Side-chain replacements in an antibody Fv against a collectin-10-like protein

The starting design is an antibody Fv modelled against a collectin-10-like protein from Branchiostoma floridae, possibly a single domain of it. Residues are numbered sequentially along each chain.

Target: NNSFHCTAFHEKLACPNGYVKFQDRCFSFSTDRPNYAGARSACQILGGRLAMPKDQATNNFLVNQLTRYSIGSIWFGLTDQADEGAFVWEDGTALTGWSDWYTGEPDDGGSGEDCVEWRDVYGYKWNDIPCSFSKYYVCEVSAAVP

Starting design: VH: EVQLVESGGGLIQPGGSLRLSCVVSGFKLKNRKMSWIRQAPGKGLEWVSVISVSGSTKYADSVKGRFTISRDSSQNTLYLQMNSLRAEDTAVYYCARDKGAFDAWGQGTLVTVSS VL: DIQMTQSPSPLSASVGDRVTITCQASQDIIGMLNWYQQKPGKAPKLLIHDRKDFAAGVPSRFSGSGSGTDFTFTISSLQPEDIATYYCQQSYSYPWTFGGGTKVEIK

Predicted starting complex, target first:
Amino acid sequence: NNSFHCTAFHEKLACPNGYVKFQDRCFSFSTDRPNYAGARSACQILGGRLAMPKDQATNNFLVNQLTRYSIGSIWFGLTDQADEGAFVWEDGTALTGWSDWYTGEPDDGGSGEDCVEWRDVYGYKWNDIPCSFSKYYVCEVSAAVP
Amino acid sequence: EVQLVESGGGLIQPGGSLRLSCVVSGFKLKNRKMSWIRQAPGKGLEWVSVISVSGSTKYADSVKGRFTISRDSSQNTLYLQMNSLRAEDTAVYYCARDKGAFDAWGQGTLVTVSS
Amino acid sequence: DIQMTQSPSPLSASVGDRVTITCQASQDIIGMLNWYQQKPGKAPKLLIHDRKDFAAGVPSRFSGSGSGTDFTFTISSLQPEDIATYYCQQSYSYPWTFGGGTKVEIK
């Protein structure tokens, strides 16, 4: 038999102080409310990006955290700024497959000025809105070895 | 930069007709829901009509059957055809982008309906 | 139609005062309530959408709160440039409807 405990415990992944861990990812919830460009910059300064809830599990985890705050609608990392009418994640990948749009959204996509929020009055379903509006945001980094 | 410019207002007799125009720049009209909102002198704001991205329309009860909202996407221009005008239609008319909230407005054009 | 009742109207206050304007909807609008500022001779300007979210470039002294049918707009420290008429508006269902407005004056 192999020595399982000797090979399995080389490293532990952790999140920076103030981040909430989910799987191999770390999320922080802002205390300031900039426009989308400001939110993007704030996350990049911290070494990360705006959160990218690309699947139901990640989105459900984040929405569960958001309902605790009851603070309003919140930016995450999805826009059509780079390509009018085509939503793209902050890592450059296209929005494909699963999404959590509120019924009938996005209703004005294709302007190149729309950014995506969890909208609290929609129960935190997704909504497109002008990127110039001010709101809280969620940043994301990968968990790493300390 | 986003701009909306209304024109076509003026003085008209009751029962007359007038067409307002709203020329937009900084975005494509075909991609945005658009509304007309009016404000009688010294009074509050009243929503008048909306045209959706699909081209469907809605109207306030006070103008149904008399006003028609339309657009020419190639000219980036929104219109309001106003027929059978009444004194109570006297107002400054604004065009605005409609996301439920109105995040961009024109400067308005005055329509005066009087004998 | 959803009726929006706004108070007070008018309102006089001193520079530096905390100003509070209320807006009541005739039915539950689940927080789909927007606030506008209109200065004389100008078009309205969106300040707050969805009861508490800021439009572009809005100073932090403005805020909004509420839910259901009862909403509040606050100016934490009134400035001379805040002299204007303020309107609430619901975006829950067509027809969109506005409150009657609150004219804020410096006494």

The heavy chain presents basic side chains from CDR-H1 and CDR-H3 to an acidic surface of the target: E84, D107, D108, E113, D114 and D128. Light-chain CDR-L2 lies along target R33, S73, R119, D120 and S134, while CDR-L1 reaches V121 and Y122. Both chains pack around target F133.

All structures are computed, and so is every verdict on whether binding rises, falls or holds; nothing is measured. Each mutant is built on and compared with the reference, the best design so far.

Mutant 1. Heavy-chain D103G and light-chain F54I replace a CDR-H3 aspartate lying against target F133 and a CDR-L2 phenylalanine that packs on target R33 and shares a backbone hydrogen bond with S134. The mutant is predicted to bind more weakly. G103 has no lasting contact, I54 only grazes its neighbours, and heavy-chain K28 and N31 let go of target E84. Lost packing at either replaced position could be responsible.

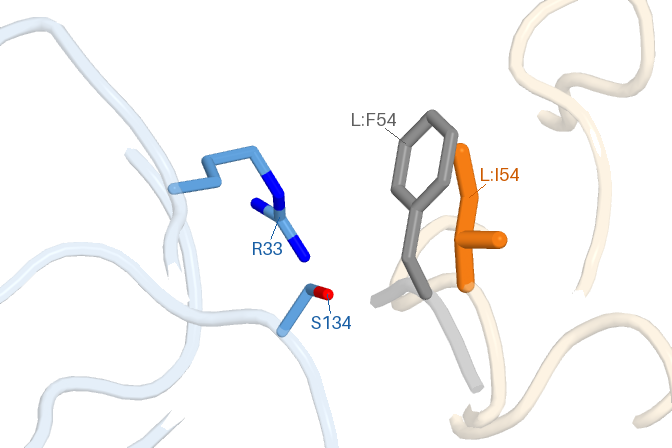
Light-chain F54I beside target R33 and S134, with the old side chain in gray, the new one in orange and target residues in blue. Only one of the repeated predictions is pictured each time, with dashes for its possible hydrogen bonds; some don't hold up in repeat predictions, and the text doesn't count them.

Mutant 2. Light-chain I30T and K52P alter a CDR-L1 residue that skims target V121 and a CDR-L2 lysine that hydrogen-bonds to target R33 and S70 and rests on G72. The result is a large predicted loss, with no reliable placement of the Fv. Proline restricts the backbone and lacks an amide hydrogen, so it may distort CDR-L2, although I30T could contribute.

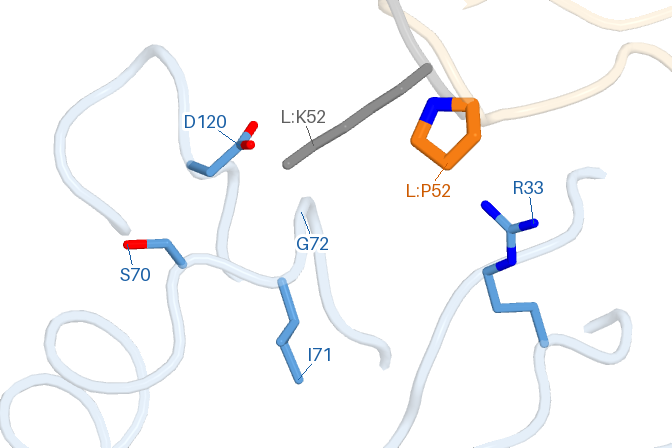
Light-chain K52P near target R33, S70, G72 and D120.

Mutant 3. Heavy-chain K99R accompanies light-chain I30T and K52L. K99, in CDR-H3, forms salt bridges with target D107, D108 and D128; I30 and K52 sit as just described. The combination underperforms in silico, and its binding mode is uncertain. Arginine keeps the charge but changes its shape, while leucine gives up a polar tip. Neither effect can be separated from I30T.

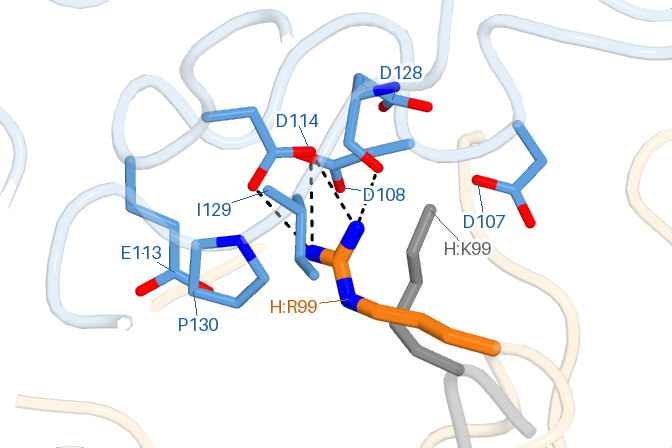
Heavy-chain K99R among target D107, D108, D114 and D128.

Mutant 4. Heavy-chain N31K and R32K are combined with light-chain K52R. In CDR-H1, N31 hydrogen-bonds to target E84 and G110, and R32 engages D108, S111 and D114; light-chain K52 lies by target S70. The set is predicted to be neutral. K31 packs on target G110 and S111, K32 retains the D114 salt bridge, and R52 bridges to D120. Keeping the charges at 32 and 52 probably helps preserve the interface.

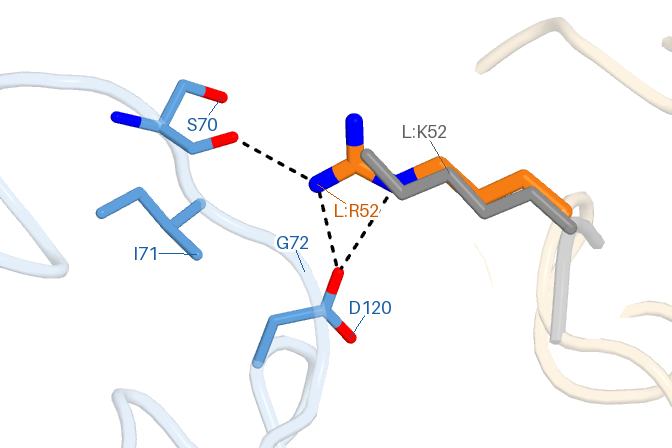
Light-chain K52R near target S70, G72 and D120.

Mutant 5. Heavy-chain N31K, at the asparagine bonded to target E84 and G110, is paired with light-chain D53E. This CDR-L2 aspartate hydrogen-bonds to target S73 and sits near acidic E117. Predicted binding is essentially unchanged. K31 forms a salt bridge with target E84, but E53, still on S73, now approaches D120. The charge clash seems merely relocated, and some contacts elsewhere lapse.

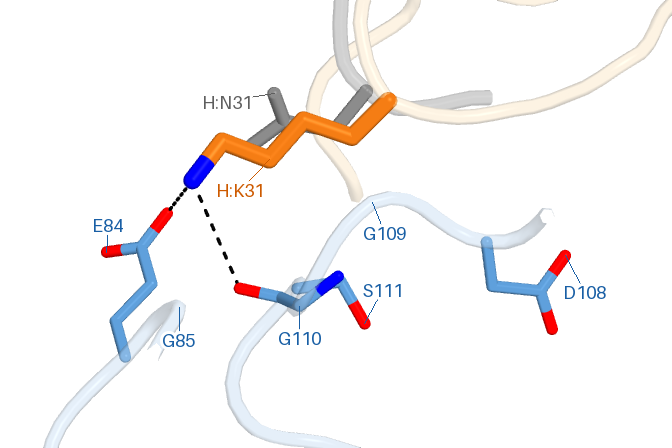
Heavy-chain N31K beside target E84, G110 and S111.

Mutant 6. Light-chain G31M adds a side chain to a CDR-L1 position that only brushes target V121. It is predicted to be strongly deleterious, and no dependable complex emerges. There may be no room for methionine, or the loop may need a backbone shape that glycine allows.

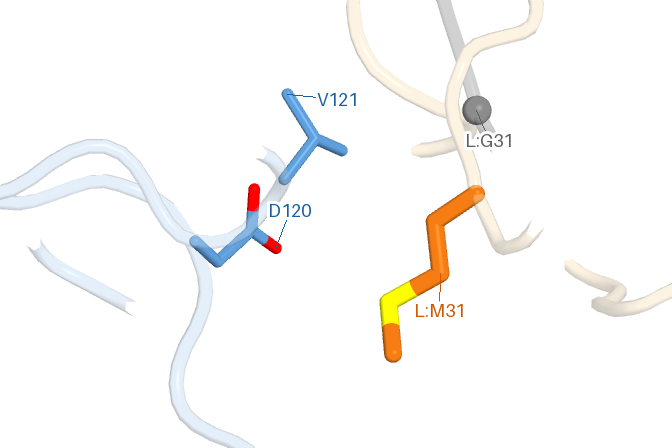
Light-chain G31M near target D120 and V121.

Mutant 7. Heavy-chain R32Y replaces the arginine that packs on target D108, hydrogen-bonds to S111 and pairs with D114. The replacement is predicted to weaken binding. Y32 hardly reaches S111 or D114, and heavy-chain K99 loses target D108. Since lysine kept the D114 salt bridge in mutant 4, positive charge is probably what this position needs.

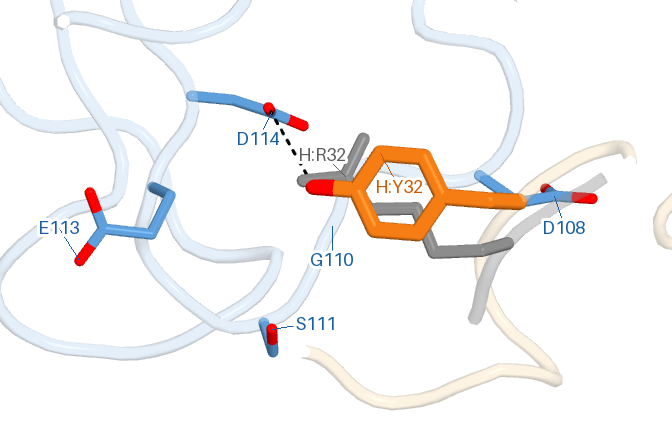
Heavy-chain R32Y beside target D108, S111 and D114.

Mutant 8. Heavy-chain N31T and R32E replace the CDR-H1 neighbours that hold target E84 and D114, respectively. This mutant is predicted to bind much more weakly and has no trustworthy orientation. Glutamate would face an acidic patch, making repulsion a likely cause, though the threonine's share is unknown.

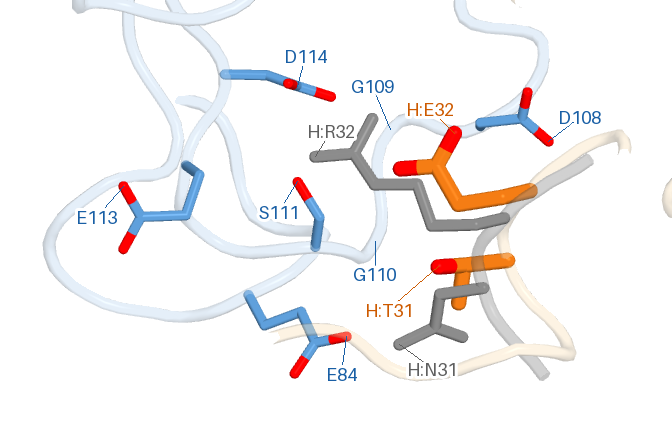
Heavy-chain N31T and R32E near target E84, D108, S111 and D114.

Mutant 9. Heavy-chain K99Y exchanges the lysine bridging target D107, D108 and D128 for an aromatic residue. It outperforms the reference in silico and takes its place. Y99 hydrogen-bonds to target D114 and packs against D114, I129 and P130, while heavy-chain V53 comes to rest on D108. Exposed salt bridges compete with water, so covering nonpolar surface while keeping a polar bond may be worth more here.

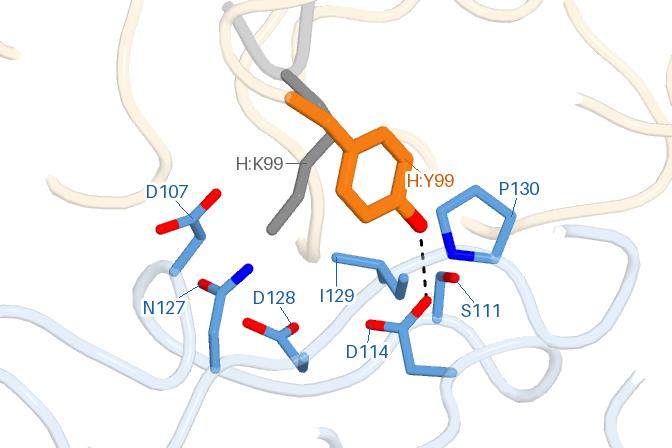
Heavy-chain K99Y among target D107, D114, D128, I129 and P130.

Mutant 10. Heavy-chain S52G, D98L and D103R go into the new reference. S52, in CDR-H2, is marginally in touch with target D108, D98 has no persistent target contact, and D103 packs on P130 and F133. A large predicted loss follows, with the docking left unresolved. Removing both aspartates could disturb the shape of CDR-H3, but no single replacement can be blamed.

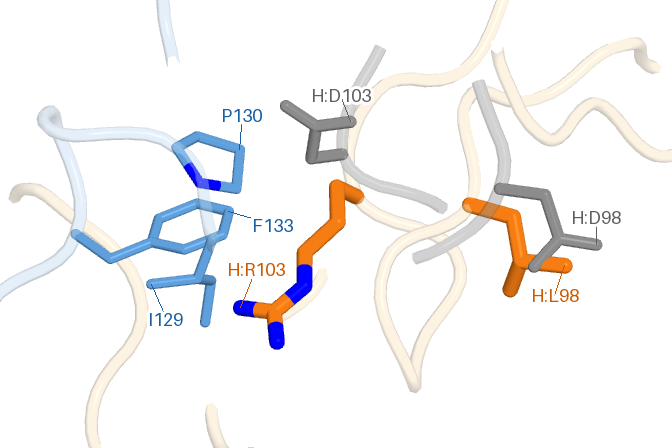
Heavy-chain D103R and D98L near target I129, P130 and F133.

Mutant 11. Heavy-chain V53P and light-chain M32K replace a CDR-H2 valine against target D108 and a CDR-L1 methionine against V121. Together they are predicted to be deleterious. P53 still touches target D108, and K32 packs on Y122 instead of V121. A charge may suit this hydrophobic patch poorly, or proline may strain its loop; the contacts do not settle it.

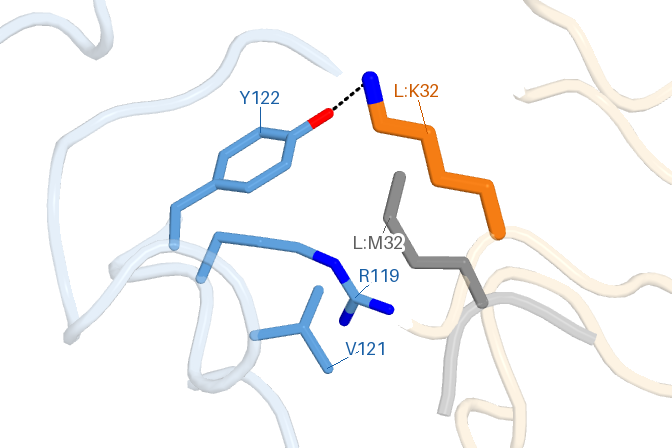
Light-chain M32K beside target R119, V121 and Y122.

Mutant 12. Light-chain A55G removes a CDR-L2 methyl group that packs on target F133. The replacement is predicted to be neutral and is not kept. G55 makes only glancing contact with target F133 and S134, suggesting that the methyl contributes little.

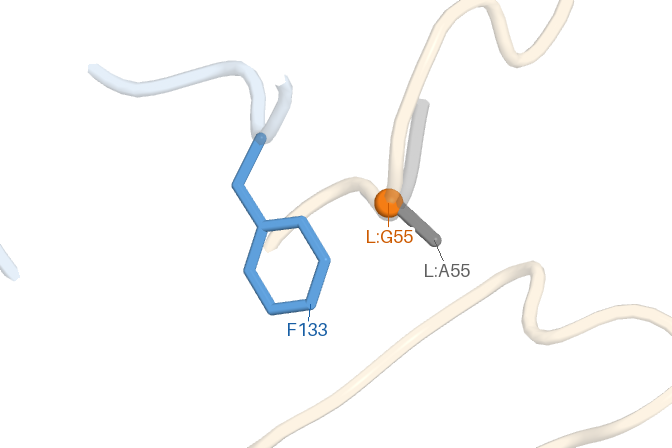
Light-chain A55G beside target F133.

Mutant 13. Heavy-chain V53K joins light-chain M32V and A55G, at positions touching target D108, V121 and F133, respectively. The mutant is predicted to bind more tightly and becomes the reference, with all three retained. K53 lies against target D107 and D108, light-chain V32 and I30 both pack on V121 and Y122, and G55 again skims F133. As A55G alone had little effect, the gain probably comes from a lysine beside acids, closer hydrophobic packing, or both.

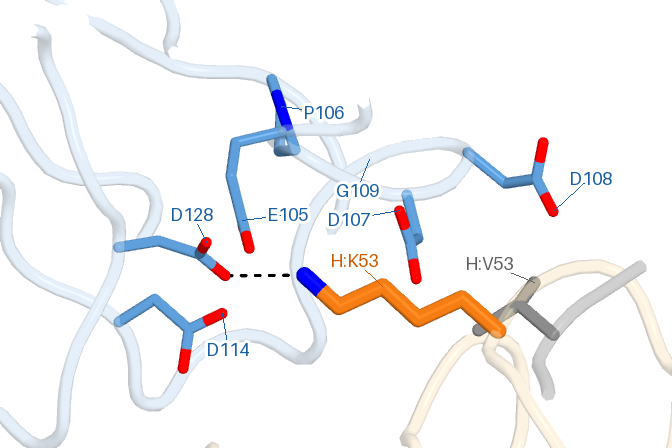
Heavy-chain V53K near target D107, D108 and D128.

Mutant 14. Light-chain G31L places leucine at the glycine just within reach of target V121. It is predicted to weaken binding sharply, leaving no credible bound arrangement. Methionine fared similarly, so crowding or a need for glycine's backbone freedom seems to outweigh any benefit from a hydrophobic neighbour.

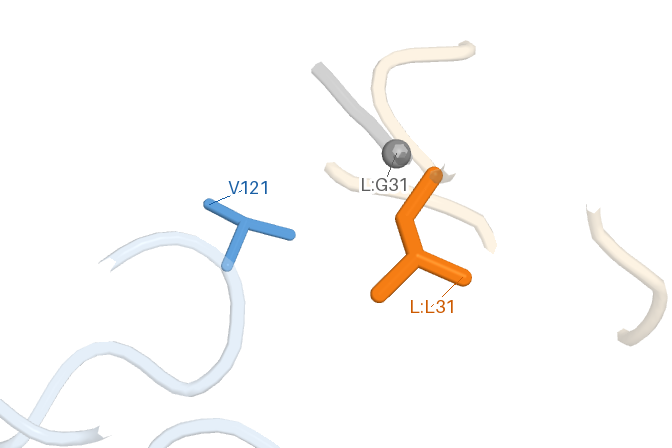
Light-chain G31L beside target V121.

Mutant 15. Heavy-chain Y99R replaces the tyrosine that now hydrogen-bonds to target D114 and packs on D128, I129 and P130. The mutant underperforms badly in silico, and its position on the target is uncertain. With tyrosine also preferred to lysine, ring packing appears to matter more here than positive charge, despite the surrounding acids.

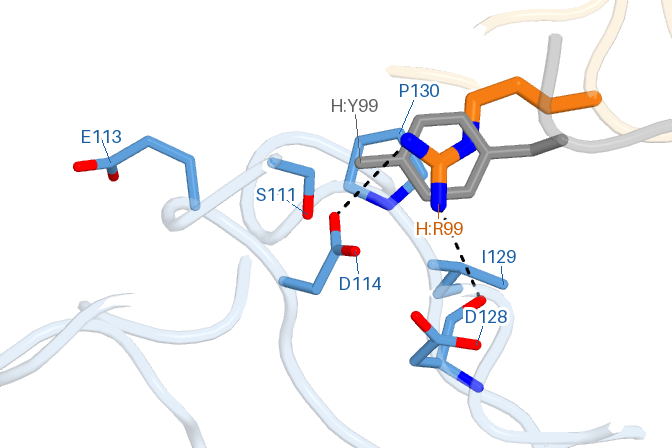
Heavy-chain Y99R among target D114, D128, I129 and P130.

Mutant 16. Heavy-chain K28R and light-chain D53Y replace a CDR-H1 lysine resting on target E84 and the aspartate bonded to S73 near E117. The pair gives a predicted gain and becomes the reference. R28 forms a salt bridge with target E84. Y53 packs on target R33, S73, D120, K135 and Y136 and hydrogen-bonds to S73 and D120. Light-chain H49 gains a bond to target K135, while light-chain K52 loses S70 and D120 and sits near like-charged R33. Broader packing and relief of acid–acid repulsion plausibly help, but R28 may share the credit.

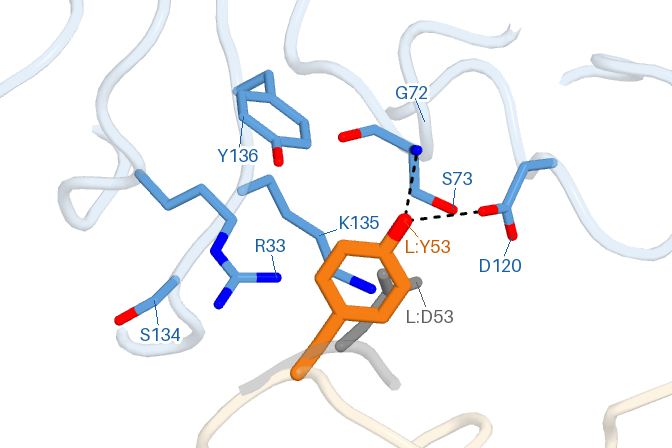
Light-chain D53Y among target R33, S73, D120, K135 and Y136.

The best design overall is mutant 16, carrying heavy-chain K28R, V53K and K99Y and light-chain M32V, D53Y and A55G. It is predicted to bind far more tightly than the starting design, with a confidently modelled interface.

Final design: VH: EVQLVESGGGLIQPGGSLRLSCVVSGFRLKNRKMSWIRQAPGKGLEWVSVISKSGSTKYADSVKGRFTISRDSSQNTLYLQMNSLRAEDTAVYYCARDYGAFDAWGQGTLVTVSS VL: DIQMTQSPSPLSASVGDRVTITCQASQDIIGVLNWYQQKPGKAPKLLIHDRKYFGAGVPSRFSGSGSGTDFTFTISSLQPEDIATYYCQQSYSYPWTFGGGTKVEIK

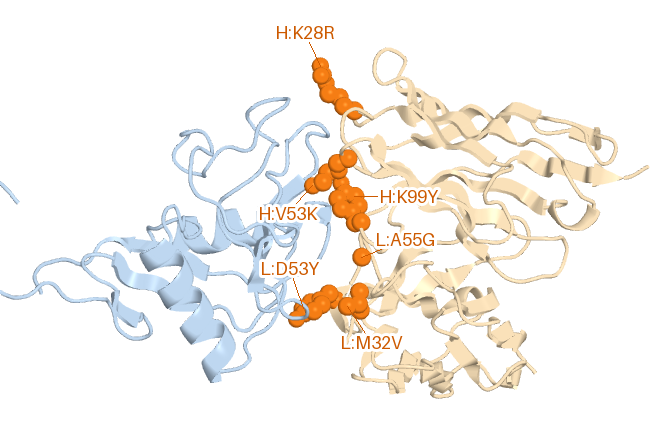
The final complex, with the target in pale blue, the binder in pale orange and side chains that differ from the start as orange spheres.

The predictions favor basic heavy-chain residues facing the target's acids: R28 at E84, R32 at D114 and D128, K53 at D107 and D128, and R97 at E113. Heavy-chain position 99 instead prefers tyrosine, which covers target I129 and P130 while bonding to D114. The best design also has tyrosine at light-chain 53, reaching from target S73 to Y136, although that replacement was never tried alone.

Hydrophobic packing completes the modelled interface. Light-chain I30, V32 and Y92 cover the target's V121–Y122 patch, and light-chain L46 and H49 join heavy-chain D103 around F133. Nearby, light-chain D50 and R51 pair with target R119 and D120.

The predictions argue against bulky residues at light-chain G31, loss of positive charge at heavy-chain 32, and arginine at heavy-chain 99. Less certainly, because they were tried only in combinations, they discourage proline or leucine at light-chain 52, threonine at light-chain 30, lysine at light-chain 32, and replacement of light-chain F54 or heavy-chain D103.